The target is a RidA family protein.

Target sequence: MPIHHIAAPPHIKTPPLSFGTRVGDLLFISGIPGFDAHGNLPDDFEAQFANVVTNFTRVLTEGGASLRDLVKVNVLLTRANDVAVMNRLYAAAFGPAPYPARTTCVVVALPDPKMLIEIEGVAAIATT

Starting binder sequence: SDEEEAKRRADEEQVEFYEKYLRRVKRMPDEDGRHRTNPNALQVMLKSAIKYTDSPEKRRKAEEILRELERVMRERARERERRERQ

Predicted structure:
């Protein structure tokens, strides 16, 4: 099966990775951080979360999917106190039920000290 | 400056993304939960852009898109309610 690659937008400098890869009916999405349209990480958690939703949705859309097609999601946080607010914002963006399978973890750090959240996932593309 | 011009182009590109996504939402009605769009995600994106942008033009455009999105969402909610009552 050929592997199709979704590149980062040309104005965003990224590590050596694809934002997403598609093989068959599965779309794999890299850990997506909350950069805004200008390439900055805002200090506010809610702003970073909404930026993740935007950036994640762009990858999904390019792969032919939406948040409703997600099978598995991993939410990576750097602060335990953000779990409650993350769940509230997550319900608004990823809802309504049913939700994809999910892992939530609080890690020691993400690659940039300003990163408060990354989300990665796997989507299943409906065939017609 | 070059940096300010780049920010303006990025804001314009993001508004274009919102507009294209709204058009896809309008073409692809909500069915059985197997959709290629998510109106809730677009709503979150637009509300955040309105709250955090320092561009009055981007704010106005995002507000216009949000009004139309929410009109579509309300119409679809009323249709679902009618079907449930049958």
């Amino acid at each position: 099966m050929p592997i199709h690659h979704i590149a980062a937008p040309p104005h965003i400098k990224t590590p050596p990775l694809s934002f997403g890869t598609r093989v068959g009916d599965l779309l794999f999405i890299s850990g997506i951080p909350g950069f805004d349209a200008h390439g900055n990480l805002p200090d506010d958690f809610e702003a970073q979360f909404a930026n993740v939703v935007t950036n994640f949705t762009r990858v999904l859309t390019e792969g032919g999917a939406s948040l409703r097609d997600l099978v598995k999601v991993n939410v990576l946080l750097t602060r335990a106190n953000d779990v409650a607010v993350m769940n509230r914002l997550y319900a608004a963006a990823f809802g309504p039920a049913p939700y994809p399978a999910r892992t939530t973890c609080v890690v020691v750090a993400l690659p940039d000290p300003k990163m408060l959240i990354e989300i990665e996932g796997v989507a299943a593309i409906a065939t017609t | 400056s070059d940096e300010e011009e780049a920010k303006r182009r990025a804001d314009e590109e993001q508004v274009e993304f919102y507009e294209k996504y709204l058009r896809r939402v309008k073409r692809m009605p909500d069915e059985d939960g197997r959709h290629r769009t998510n109106p809730n995600a677009l709503q979150v994106m637009l509300k955040s852009a309105i709250k955090y942008t320092d561009s009055p033009e981007k704010r106005r455009k995002a507000e216009e898109i949000l009004r139309e999105l929410e009109r579509v969402m309300r119409e679809r909610a009323r249709e679902r309610e009618r079907r449930e009552r049958q």

However plausible, the structures and binding effects described here are all computed predictions, not measurements.

## Variant 1

Per the model, Y21Q with E63R probably enhances recognition of the target. In the binder's first helix, Y21 rests on target T57, whereas glutamine hydrogen-bonds to target T61. Binder F17 and R24 gain contacts with target T54 and T61, respectively. Position 63, in the third helix, makes no lasting contact, but neither change is tested alone. This variant becomes the parent, the design on which further changes are made.

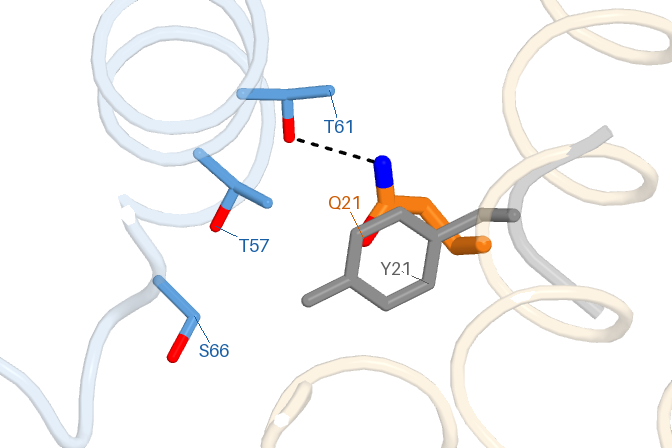
Y21Q near target T57, T61 and S66, with the old side chain gray, the new one orange and target residues blue. In every panel, a dashed line is a polar contact in that particular model; the text counts only contacts that most of the models share.

## Variant 2

Within the binder, Q21W and N40V sharply decrease predicted affinity, and the parent stays. No reliable binding arrangement emerges. The parent's Q21 hydrogen-bonds to target T61, and its N40, in the second helix, to the backbone of target G95. Valine's side chain cannot make that bond, and tryptophan may be too bulky.

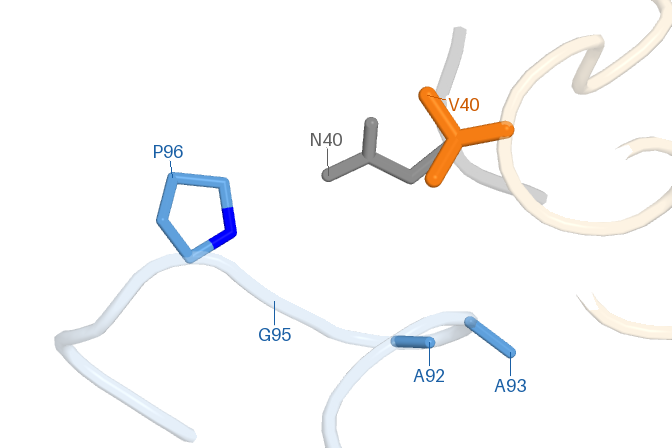
N40V beside target A92, A93, G95 and P96.

## Variant 3

In the K7R, Q21Y and E64K variant, modelled binding is far weaker than in the parent. Arginine 7, in the first helix, adds a hydrogen bond to target H38. Tyrosine trades the bond to target T61 for contact with T57, binder F17 loses target T54, and position 64 remains off the interface. The lost contacts may matter, but the cause is unresolved. No change is kept.

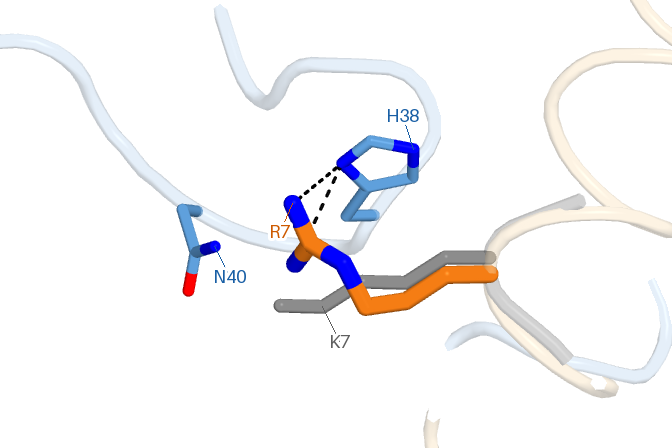
K7R beside target H38 and N40.

## Variant 4

For K20H, N40Y and V44F, the predicted verdict is a loss, so the parent stands. In the second helix, phenylalanine keeps valine's contacts with target A92 and A93 and also reaches F49, A50, V53 and L89. Tyrosine gives up the bond to target G95 to lie against P96, and binder N38 loses target L67. Either residue 20 only grazes target T61. The wider hydrophobic contact apparently fails to offset the disturbance nearby.

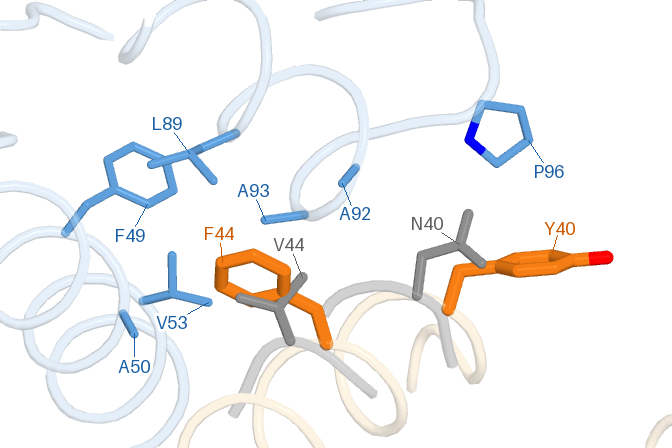
V44F and N40Y among target F49, A50, V53, L89, A92, A93 and P96.

## Variant 5

Relative to the parent, K7R with L22F leaves the computed association about the same. Lysine 7 already leans on target H38, and arginine adds a hydrogen bond, perhaps worth little in competition with water. Position 22, also in the first helix, has no lasting target contact before or after. Neither change is adopted.

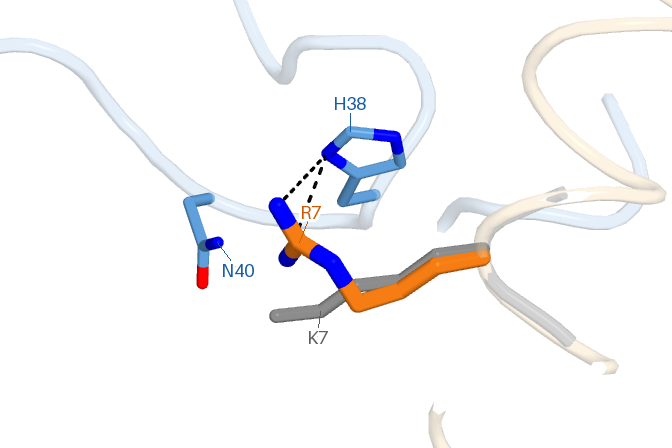
K7R with target H38 and N40.

## Variant 6

With K7R and E64K in place, the binder is predicted to roughly match the parent, which is retained. Arginine again bonds to target H38, and position 64 stays out of contact. Variant 3 differs from this one only by Q21Y, so its large loss traces to the tyrosine, at least in this sequence background.

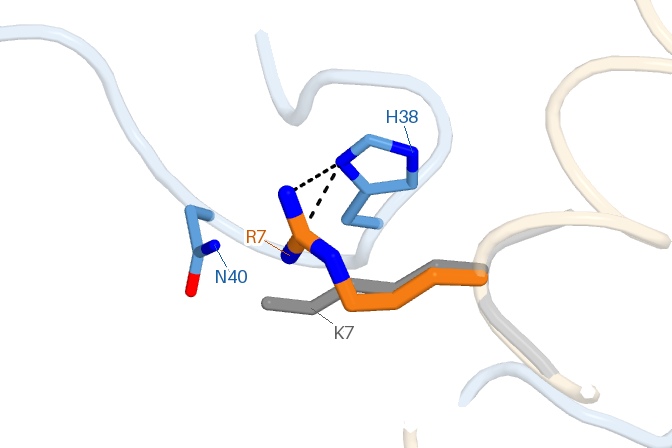
K7R next to target H38 and N40.

## Variant 7

Per the model, E12R with Y52R probably impairs recognition severely, and both are discarded. In the second helix, Y52 hydrogen-bonds to target D44 and lies against D44 and A47. Arginine keeps the A47 contact and forms a salt bridge with D44, but neighbouring binder K51 loses its bridge to target E46. A new charge pair may be a poor trade for the ring, though E12R, without steady contact, could also contribute.

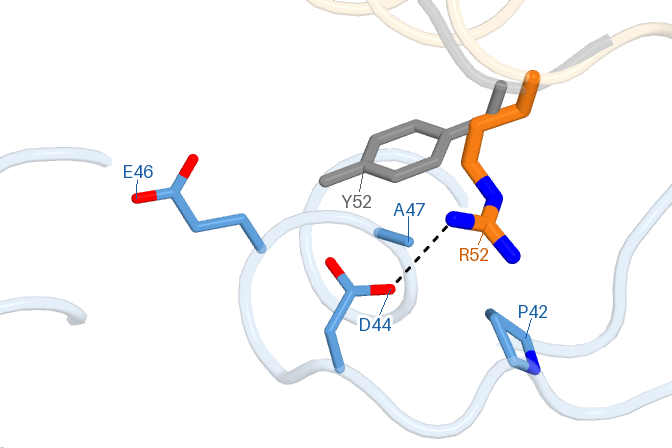
Y52R near target P42, D44, E46 and A47.

## Variant 8

The D11N, R36L and A41V changes greatly decrease the binder's expected affinity and are dropped. The model finds no convincing complex. In the parent, D11 hydrogen-bonds to target H38, while R36 and A41 bond through their backbones to target S66 and A93. Backbone bonds need no particular side chain, so crowding by valine or the loss of charges may be responsible.

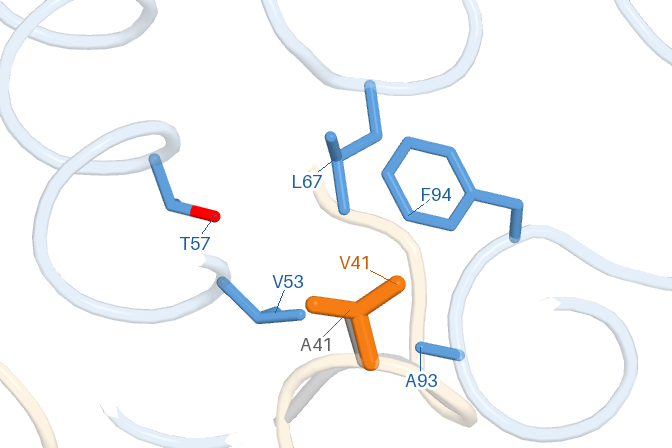
A41V overlaid on the parent's pose, near target V53, T57, L67, A93 and F94.

## Variant 9

In the V44F and K51N variant, predicted binding is much weaker than in the parent, which stays. Phenylalanine again spreads across the target's hydrophobic patch around F49, V53 and L89, and binder N38 again loses target L67. Asparagine, short and neutral, forfeits lysine's salt bridge to target E46. Both V44F variants fare poorly, although both also sacrifice a polar contact.

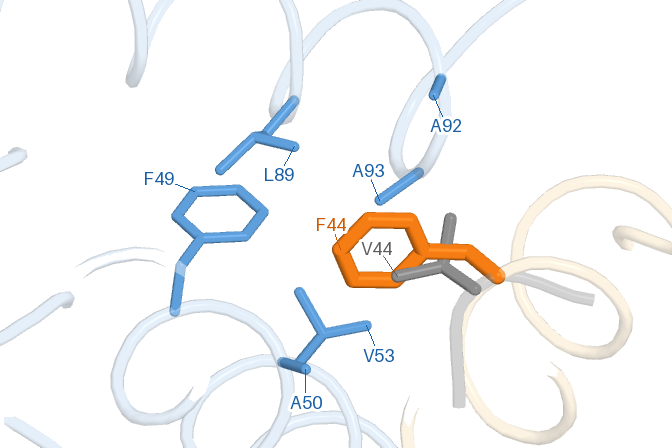
V44F against target F49, A50, V53, L89, A92 and A93.

## Variant 10

For F17E, R34V and S48M, the computed verdict is a heavy loss, and none is kept. The binder cannot be placed with confidence. The parent's F17, in the first helix, covers target T54, T57 and R58, while its R34 and S48 merely brush the target. Replacing that ring with a carboxylate is the likeliest cause, despite the positive charge of target R58.

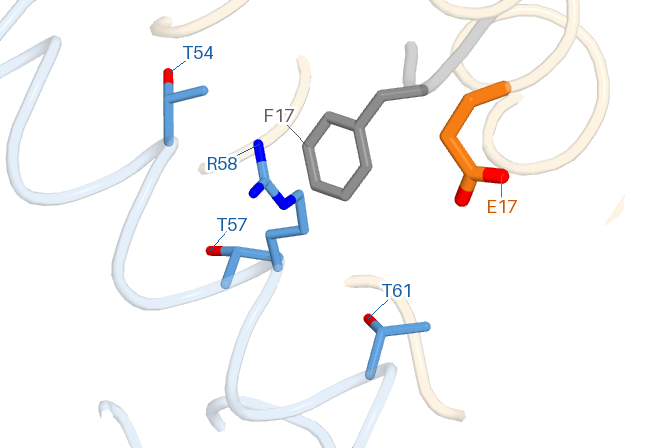
F17E near target T54, T57, R58 and T61.

## Variant 11

Relative to the parent, R34T and R36I greatly weaken the modelled association and are set aside. No dependable complex results. Early in the parent's second helix, R34 skims target D69 and A124, and the R36 backbone bonds to target S66. These modest contacts hardly explain the loss, though the arginines may supply longer-range attraction to acidic D69.

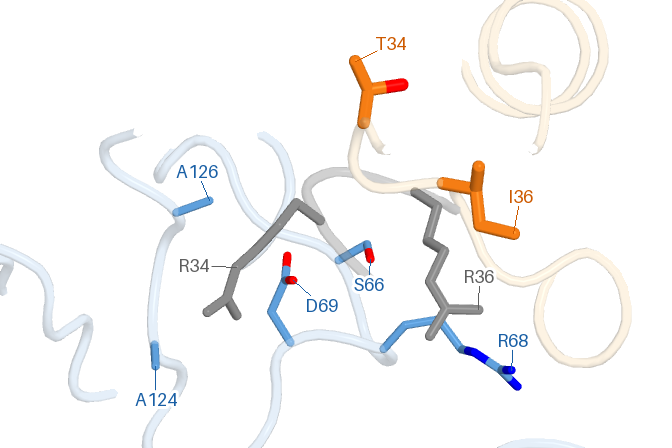
R36I and R34T overlaid on the parent's pose, near target S66, R68, D69 and A124.

## Variant 12

With Q21E, V44L and M45N in place, the binder is expected to fall far short of the parent, which remains. Glutamate loses the hydrogen bond to target T61, and leucine shifts from target A92 and A93 to F49 and A50. Methionine spans target V53, T54 and T57, whereas asparagine reaches only T54, with a hydrogen bond. Binder N40 also loses its bond to target G95. Reshaping the hydrophobic centre may unsettle the surrounding contacts.

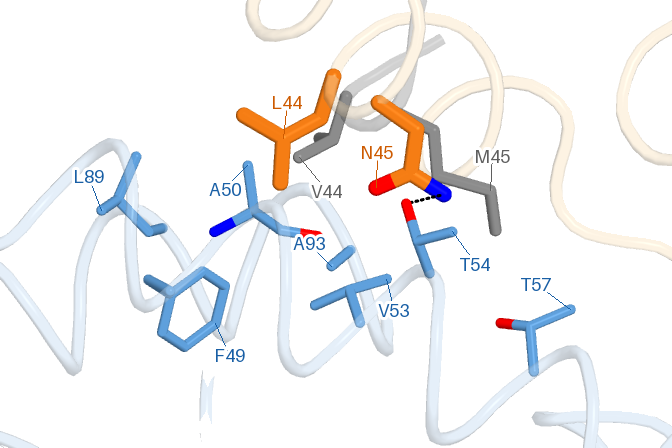
V44L and M45N among target F49, A50, V53, T54, T57 and A93.

## Variant 13

Per the model, H35R with A41V probably does great harm to recognition, so neither carries forward. Arginine loses histidine's faint contact with target S66 and D69. Valine presses against target L67 and A93 but lacks alanine's backbone bond to A93. Binder N38, N40 and V44 lose their contacts with target L67, G95 and A93, respectively, suggesting that the branched side chain wedges this close junction apart.

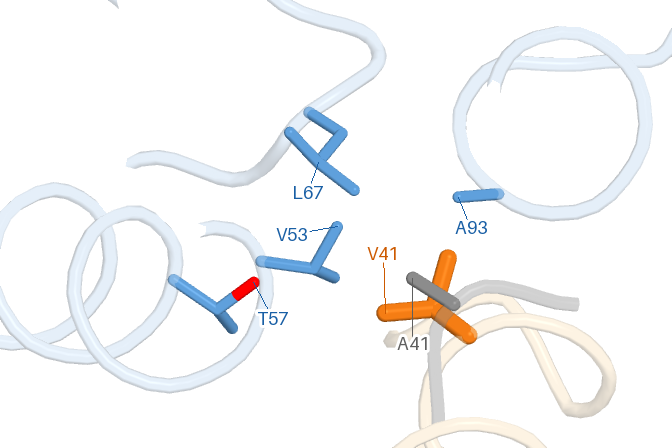
A41V beside target V53, T57, L67 and A93.

## Variant 14

Within the binder, D11Y, E13Q and N40K steeply decrease predicted affinity and are rejected. No trustworthy arrangement is found. The parent's D11 and N40 hydrogen-bond to target H38 and G95, while its E13 has no steady partner. Disturbing separate polar anchors together could explain the loss, as could the shift toward positive charge.

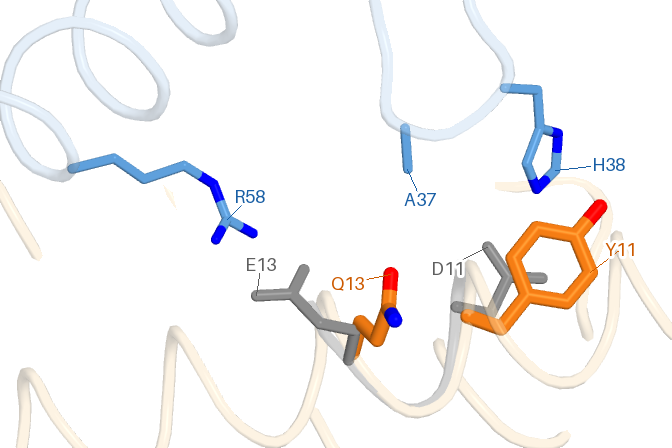
E13Q and D11Y overlaid on the parent's pose, near target A37, H38 and R58.

## Variant 15

In the D11K and D30V variant, computed binding is far weaker than in the parent, which is kept. The binder's placement is uncertain. Aspartate 11 can accept a hydrogen bond from target H38, which lysine's charged side chain cannot. Binder D30 lies in a loop without lasting target contact, but valine there might alter the loop's shape.

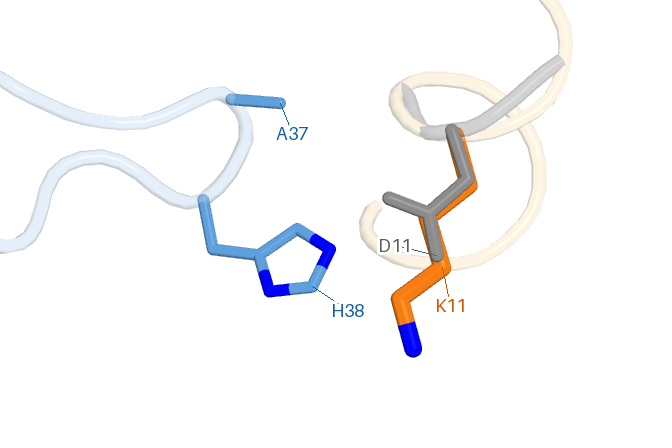
D11K overlaid on the parent's pose, beside target A37 and H38.

## Variant 16

For F17S and A41K, the predicted verdict is a large loss, and the parent stands. With no credible complex to inspect, the parent's contacts suggest two causes. Serine is too small to cover target T54, T57 and R58 as phenylalanine does. Lysine brings a long, charged chain to where the binder's backbone meets target A93.

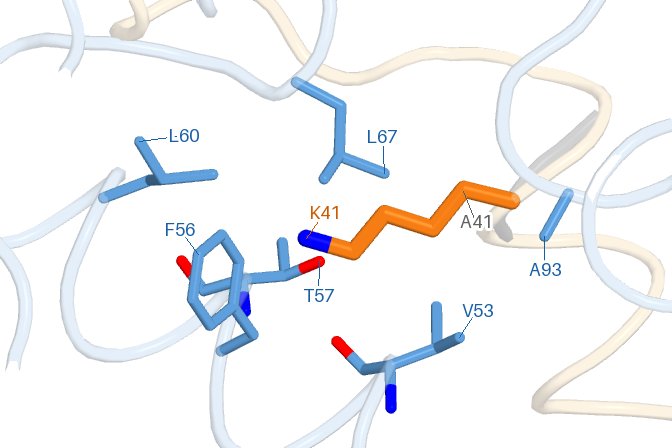
A41K overlaid on the parent's pose, among target V53, F56, T57, L60, L67 and A93.

## Variant 17

Relative to the parent, D11T and F17H markedly weaken the predicted association and are not retained. No well-defined complex forms. Threonine lacks aspartate's charge and may miss its bond to target H38. Histidine keeps a ring but is smaller and more polar than phenylalanine, probably a poorer match for the methyl groups of target T54 and T57.

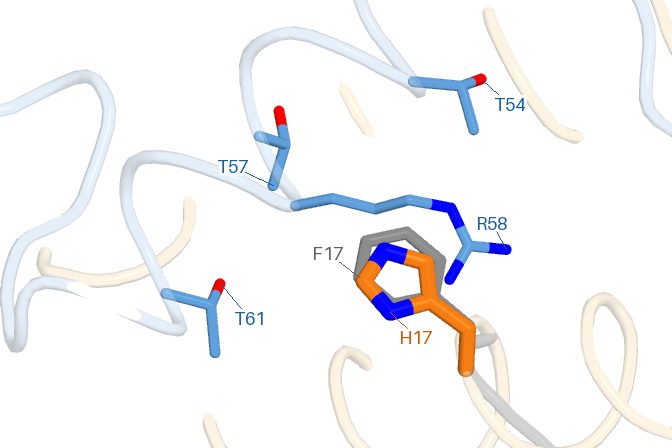
F17H overlaid on the parent's pose, near target T54, T57, R58 and T61.

## Variant 18

With K7R, Q21Y and P39A in place, the binder is predicted to outperform the parent, and all three changes are kept. Arginine hydrogen-bonds to target H38, and tyrosine exchanges target T61 for T57. Binder R24 now bonds to target T61, the D32 backbone to target R68, and R34 to target S66, although binder N38 no longer rests against target L67.

Position 39 has no steady target contact as either residue. Yet this variant differs from the much poorer variant 3 only in having A39 and keeping E64. Removing a rigid proline may let the start of the second helix settle differently against the target, making tyrosine 21 acceptable.

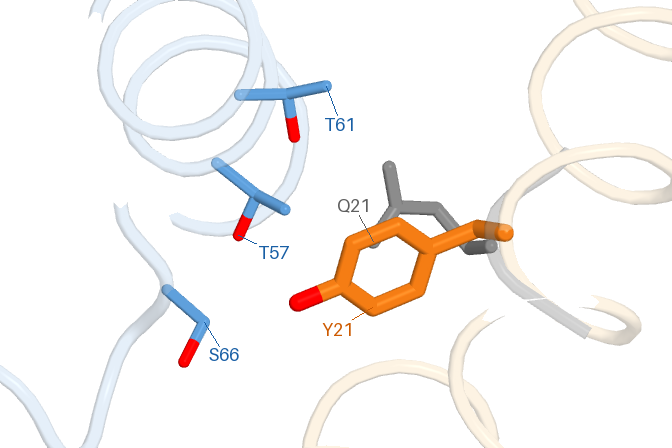
Q21Y near target T57, T61 and S66.

## What the target favors

Variant 18 is the best design overall, predicted to be far better than the start, with a confidently modelled interface. It carries K7R, P39A and E63R, and position 21 is tyrosine once more.

Final binder sequence: SDEEEARRRADEEQVEFYEKYLRRVKRMPDEDGRHRTNANALQVMLKSAIKYTDSPEKRRKAREILRELERVMRERARERERRERQ

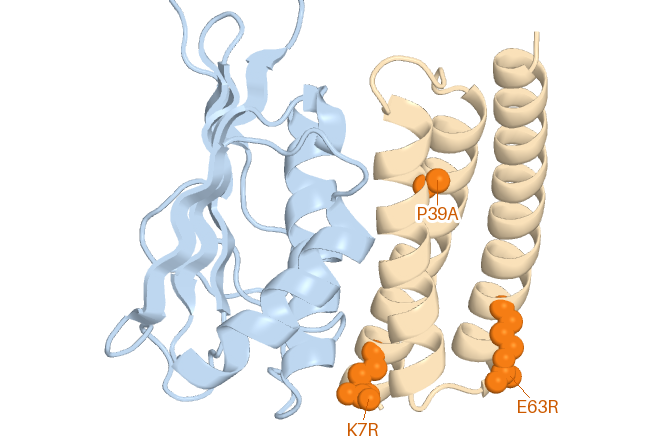
The final complex, with the target pale blue, the binder pale orange and side chains that differ from the start as orange spheres.

The predictions favor a nonpolar centre on the binder's first two helices: aromatic F17 over target T57 and R58, flexible M45 across target V53, T54 and T57, compact V44 against target A50, A92 and A93, and a small alanine at 41. Whether binder position 21 does better with glutamine or tyrosine appears to depend on the remaining sequence.

Around that centre they favor polar partners: binder D11 for target H38, binder N40 for the target G95 backbone, binder K51 and Y52 for target E46 and D44, and binder arginines at 34 and 36, with R34 reaching target S66 and D69.

They disfavor polar replacements at binder positions 17 and 45, extra bulk at 41 and 44, and removal of those polar partners. Because the changes come in groups, these preferences are inferences. Added contacts repeatedly bring no predicted gain, so each is best judged alongside what it displaces.